Reshaping a nanobody against a bacterial PDZ domain

The target is a PDZ domain-containing protein from Pseudomonadota, and the sequence used here may be just one domain of it. The binder is a nanobody of 123 residues. Every structure and binding effect below is computed, with nothing measured.

Target sequence: MQQRLGIGFEFSKKTTGAHVLQVEQQSIAESAGLQAGVVILEMAGSTLKESNDVIDAVKRQAPGTWLPLKVMREGMITEIIAKFPPLAK

Starting nanobody: QVQLVESGGGLVQAGGSLRLSCAASGADISKYLITWFRQAPGKEREFVAAVLATPPLETYLPSVKGRFTISRDNAKNTVYLQMSSLKPEDTAVYYCGGEDYNSVGRPGRIQYWGQGTQVTVSS

Residues are numbered sequentially along each chain, without an antibody numbering scheme. In the starting model, the nanobody sits on the target's strands and neighboring loops. From CDR1, L33 rests against target M72 and I77, while T35 hydrogen-bonds to the backbone of target G75. Framework residue F47 covers target E74 and G75. In CDR2, P55 and P56 meet target T16, and L57 and T59 lean on target M72. From CDR3, E99 hydrogen-bonds to the backbone of target I77, and Y101 reaches target L41, E42, K70 and I77.

Every swap is in the nanobody. Each mutant is built from and compared with the reference, meaning the best design so far, which at first is the starting design.

1. P56→E and V104→A. P56 rests on target T16 and bonds to it through the backbone, while V104 has no steady contact. When it comes to this pair, predicted binding stays about where it was, and the reference stands. E56 keeps the backbone bonds and adds one to target T15, as does binder E58, and binder I110 meets target M76. Backbone bonding may explain why the proline is replaceable.

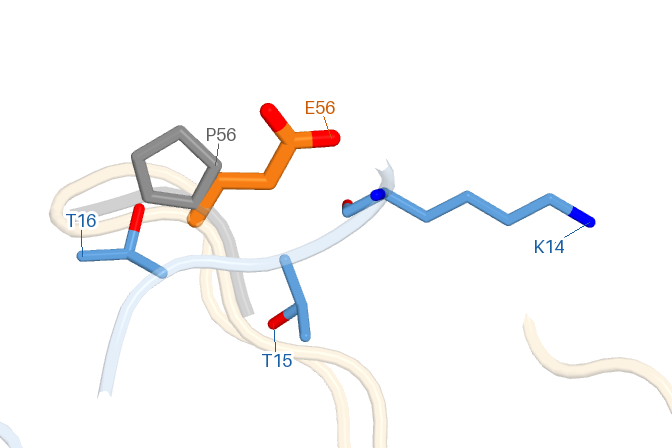
P56→E beside target K14, T15 and T16, with the old side chain in gray, the new one in orange and target residues in blue. The close-ups each come from a single predicted structure, whose polar contacts are dashed; the text follows the consensus of the predictions, so the two can differ.

2. L57→K and E58→D. L57 lies against target L41 and M72, and E58 grazes target T15. Against the reference, this mutant likely loses heavily on binding. It has no reliable modelled placement, so its contacts are unknown. A charged lysine plausibly suits that greasy patch poorly.

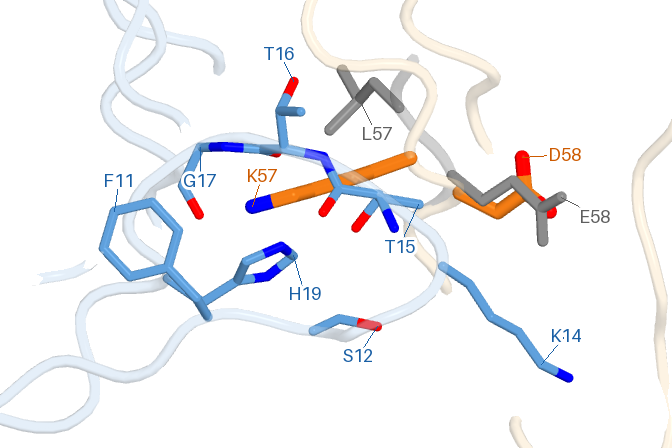
L57→K and E58→D overlaid on the reference pose, near target K14, T15 and T16.

3. T54→I and L57→V. T54 makes no lasting contact, while L57 covers target L41 and M72. The predicted interaction loses much of its strength, and the binding pose is uncertain. Valine's shorter reach or isoleucine's bulk within CDR2 could be responsible, but the pair does not separate them.

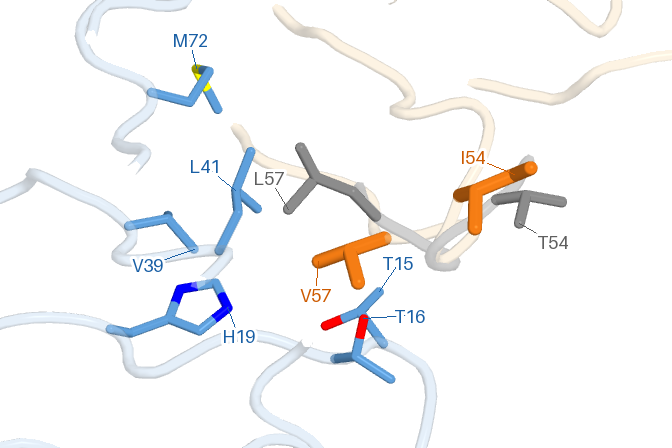
L57→V and T54→I overlaid on the reference pose, near target V39, L41 and M72.

4. P55→F and R109→I. P55 sits against target T16 and T47, and R109 only brushes target M76. Here, predicted binding gets far worse, with no trustworthy pose. A large aromatic ring may fit badly where a compact proline shapes the loop, though the lost arginine could matter too.

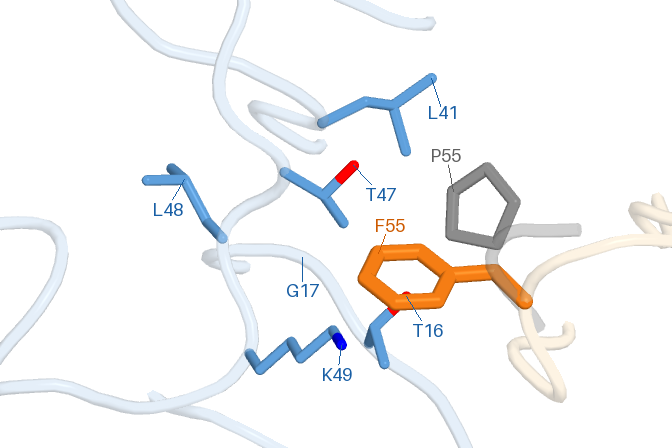
P55→F overlaid on the reference pose, near target T16, L41 and T47.

5. T35→I and V104→I. T35 hydrogen-bonds to the backbone of target G75, and V104 has no regular partner. This mutant likely loses to the reference by a wide margin, and its placement is unresolved. Isoleucine has no hydroxyl to make threonine's bond, which is one plausible cost.

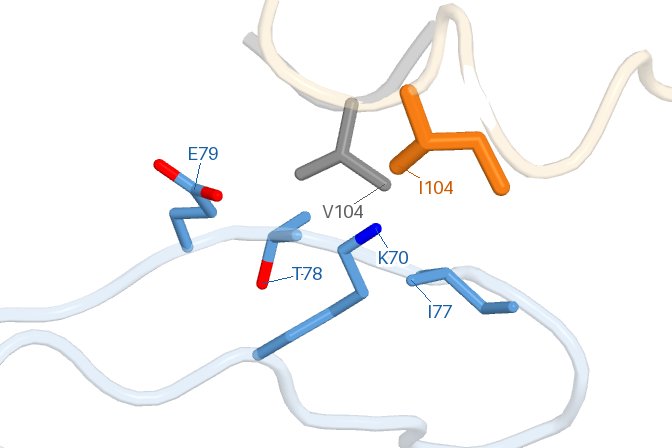
V104→I with target K70, I77, T78 and E79.

6. P55→E and L57→M. P55 contacts target T16 and T47, and L57 contacts target L41 and M72. The modelled interaction weakens sharply, leaving no dependable contacts to inspect. Methionine is still hydrophobic, but both new side chains are more flexible and may loosen the fit of CDR2.

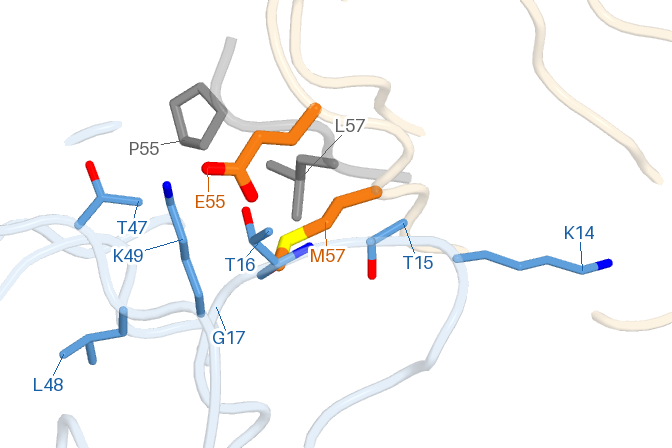
L57→M and P55→E overlaid on the reference pose, near target T15, T16 and T47.

7. E58→Y and T59→I. E58 skims target T15, while T59 leans on target M72. With these swaps, predicted binding gets worse, and the complex has no clear arrangement. Both replacements are larger, so crowding is a possible cause.

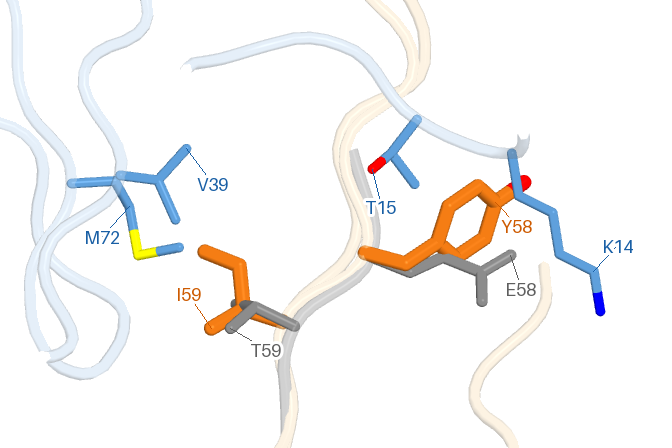
T59→I and E58→Y overlaid on the reference pose, near target K14, T15, V39 and M72.

8. T35→D and E99→T. The old residues hydrogen-bond to the target backbone at G75 and I77, respectively. Against the reference, the pair likely loses badly, and no convincing pose emerges. Aspartate may put charge beside backbone oxygens, and threonine may be too short to bridge the gap that glutamate spans.

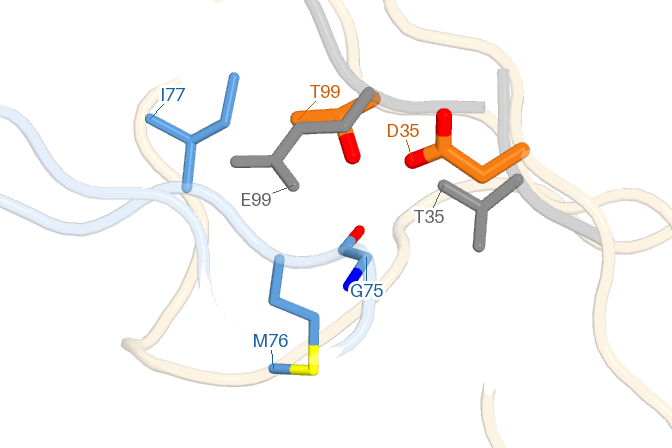
E99→T and T35→D overlaid on the reference pose, near target G75, M76 and I77.

9. L33→S and V104→D. L33 nestles against target M72 and I77, while V104 holds no steady contact. The computed interaction loses a great deal of strength, and its geometry is in doubt. Small, polar serine probably leaves those hydrophobic residues poorly covered, although the added charge may contribute.

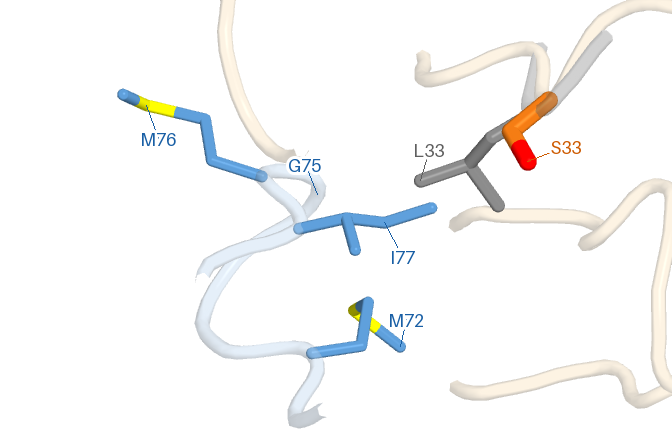
L33→S overlaid on the reference pose, near target M72, G75, M76 and I77.

10. L33→T and T59→S. Both old residues touch target M72, and L33 also reaches target I77. For this pair, predicted binding gets much worse, again without a reliable pose. Each swap removes carbon from around the methionine, which suggests that nonpolar coverage matters there.

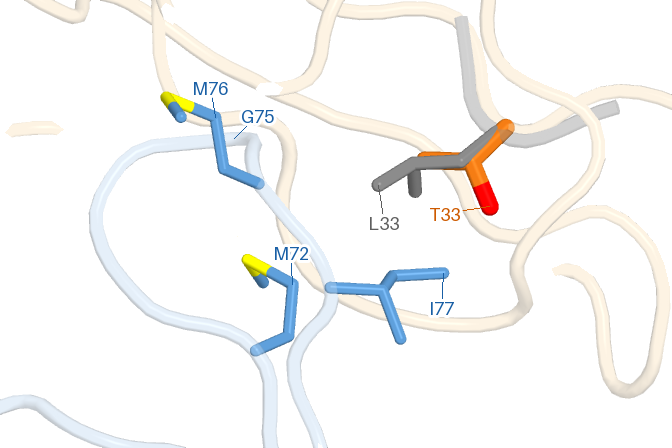
L33→T overlaid on the reference pose, near target M72, G75, M76 and I77.

11. L57→I and V104→F. L57 rests on target L41 and M72, and V104 lacks a consistent partner. The mutant likely falls far behind the reference on binding. It cannot be placed with confidence, so contacts do not tell us whether the altered branching or the new ring is at fault.

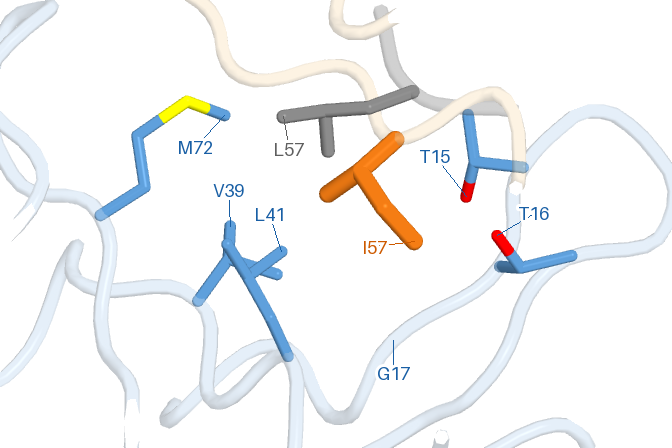
L57→I with target T16, V39, L41 and M72.

12. T35→V and V104→L. T35 bonds to the backbone of target G75, while V104 has no stable contact. The predicted interaction loses strength, and the pose is unsettled. Valine has nearly threonine's shape without its hydroxyl, which points to the missing hydrogen bond, though the leucine cannot be excluded.

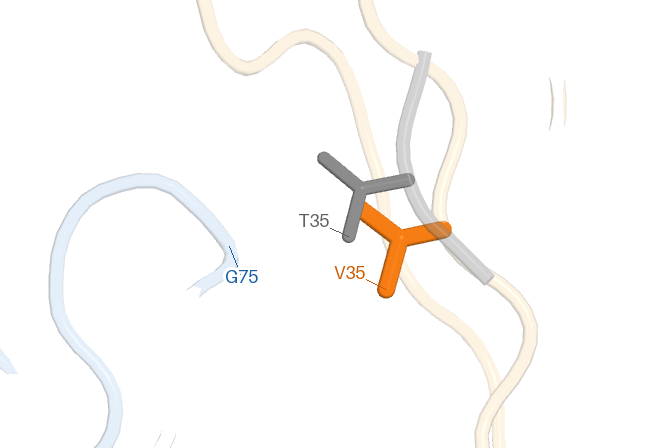
T35→V beside target G75.

13. L57→E and T59→I. Both old residues lie on target M72, with L57 also against target L41. When these change, predicted binding gets far worse, and no credible pose results. As with lysine in mutant 2, a charge at binder position 57 would probably be costly to bury.

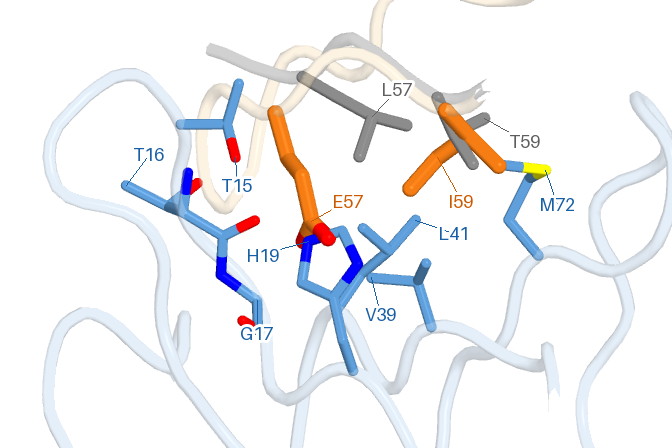
L57→E and T59→I overlaid on the reference pose, near target V39, L41 and M72.

14. T35→S and P55→R. T35 touches and bonds to target G75, and P55 meets target T16 and T47. Against the reference, this mutant likely loses by a lot, and its position is uncertain. Serine keeps a hydroxyl, so the cost may lie in the lost methyl group, the long arginine replacing proline, or both.

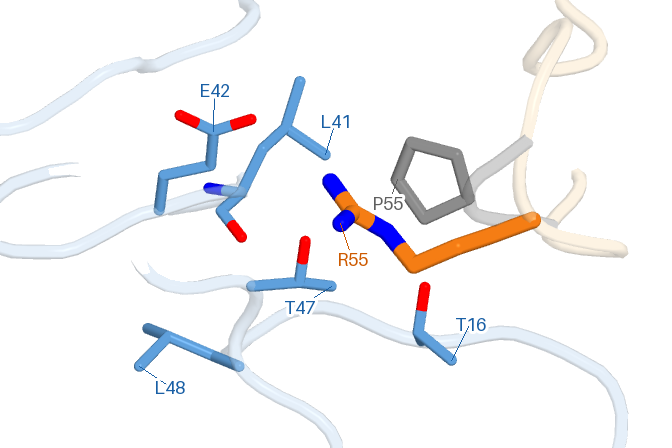
P55→R overlaid on the reference pose, near target T16, L41, E42 and T47.

15. E58→I and E99→Q. E58 grazes target T15, while E99 rests on target I77 and bonds to its backbone. The predicted interaction gains greatly in strength, and this mutant becomes the reference. I58 and Q99 make much the same contacts as their predecessors. Elsewhere, binder R106 forms a salt bridge with target E79 and binder L33 reaches target M76, while binder P55 and Y101 let go of target T47 and L41, respectively. Glutamine has glutamate's reach but is neutral and can donate hydrogen bonds, which may suit the target backbone better. This pair alone cannot assign the credit.

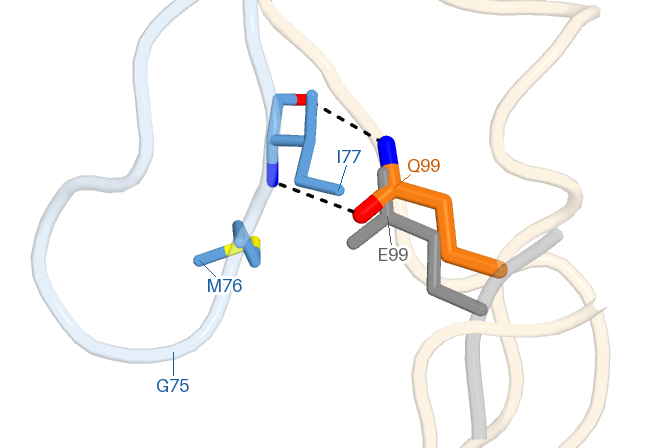
E99→Q with target G75, M76 and I77.

16. I58→E and S103→K. I58 lightly touches target T15, and S103 has no steady contact. This time, predicted binding stays about level, so neither swap is kept. E58 bonds to target T15 through its own backbone, and K103 finds no lasting partner. Restoring the glutamate at little apparent cost suggests that Q99 drives the previous gain, unless the lysine masks a loss.

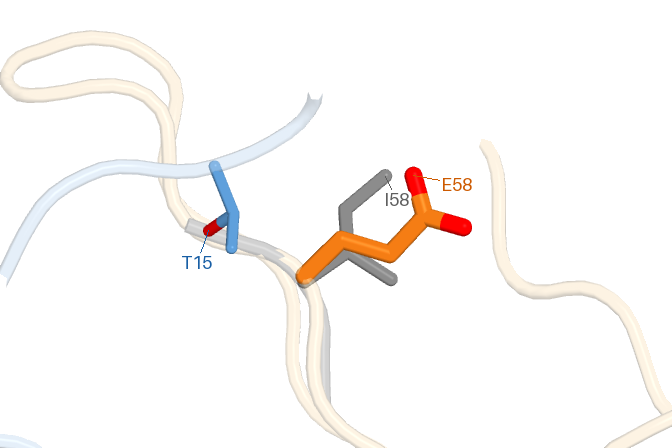
I58→E beside target T15.

17. T54→V and L57→V. T54 has no regular contact, and in the current reference L57 touches target V39, L41 and M72. The pair likely wins on binding and becomes the new reference. V57 touches only target M72, V54 has no steady partner, and binder R106 loses contact with target I81, so contacts do not explain the gain. L57→V also appears in mutant 3, which fares far worse. The difference may come from valine versus isoleucine at binder position 54, or from the swaps adopted since.

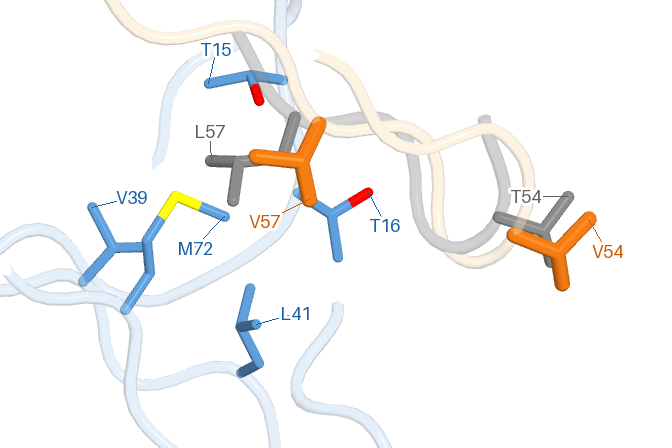
L57→V and T54→V with target V39, L41 and M72.

18. V57→L and I110→P. V57 sits on target M72, and I110 on target M76. The modelled interaction loses strength, and both swaps are dropped. The new residues keep those partners, but binder T59 leaves target M72, and backbone bonds from binder P56 to target T16 and binder I58 to target T15 are lost. The longer leucine may nudge CDR2 aside, or proline may distort CDR3.

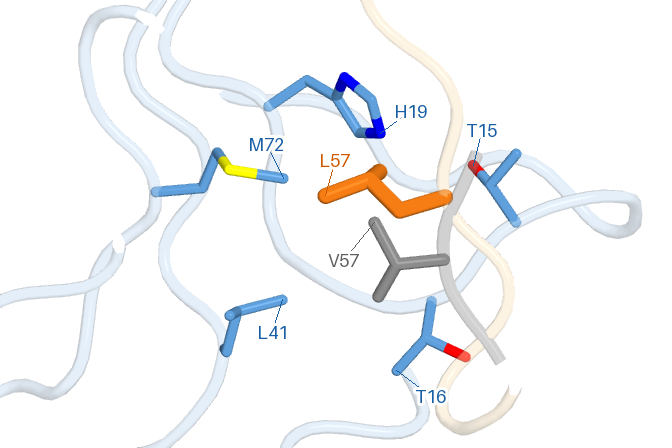
V57→L with target T15, T16, L41 and M72.

19. N102→D and G105→T. N102 brushes target K70, while the backbone of G105 bonds to target T78 and E79. With this pair, predicted binding stays roughly where it was, and the reference is unchanged. T105 keeps the bond to target T78 but not the one to E79. Binder F37 and V104 gain contacts with target M76 and E79, respectively, which may offset that loss.

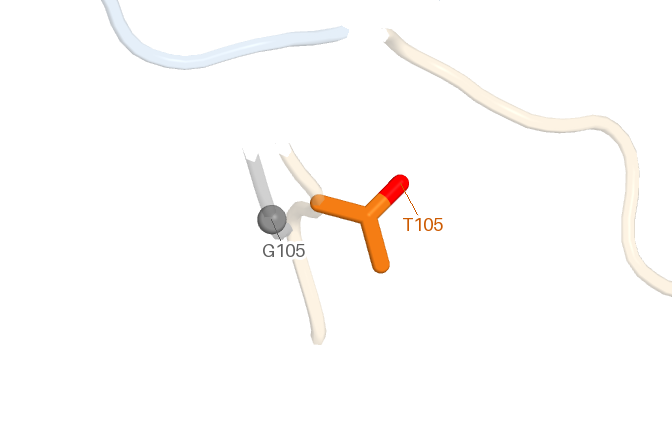
A close-up of G105→T, with no target residue near enough to be drawn.

The best design overall is mutant 17, which carries T54→V, L57→V, E58→I and E99→Q. It is predicted to bind far better than the starting design, with moderate confidence in the modelled interface.

Final nanobody: QVQLVESGGGLVQAGGSLRLSCAASGADISKYLITWFRQAPGKEREFVAAVLAVPPVITYLPSVKGRFTISRDNAKNTVYLQMSSLKPEDTAVYYCGGQDYNSVGRPGRIQYWGQGTQVTVSS

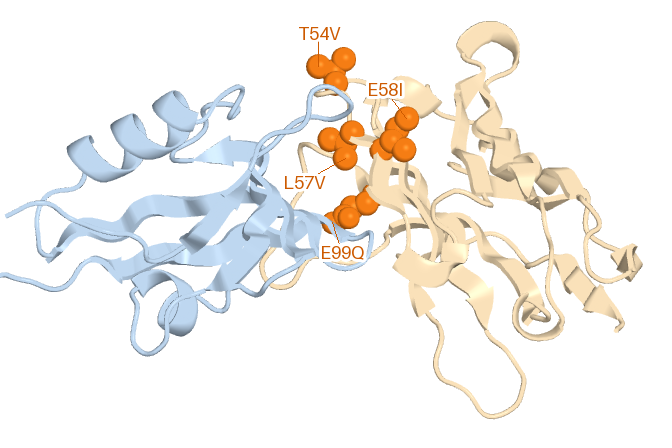
The whole final complex, with the target in pale blue, the binder in pale orange and side chains that differ from the start as orange spheres.

So what does this target want from a binder? The predictions favor nonpolar cover over target M72 and I77, surrounded by hydrogen bonds that often involve backbone. Binder L33, T59 and a hydrophobic residue at position 57 supply the cover, with V57 doing best alongside V54. For hydrogen bonding, they favor threonine at binder position 35, facing target G75, and neutral glutamine at 99, facing target I77. Binder P55 is best kept, and the backbones of binder P56 and G105 hold the edges at target T16, T78 and E79. Binder F47 and Y101 also carry the modelled interface, though no mutant tests them.

The predictions disfavor mutants with a charge at binder position 57, a small polar residue at 33, or any of the replacements tried at 35, 55 and 59. Binder positions 56, 102, 103 and 105 look more forgiving. Because the swaps all come in pairs, these preferences are inferences, and a side chain's value may depend on the rest of the design.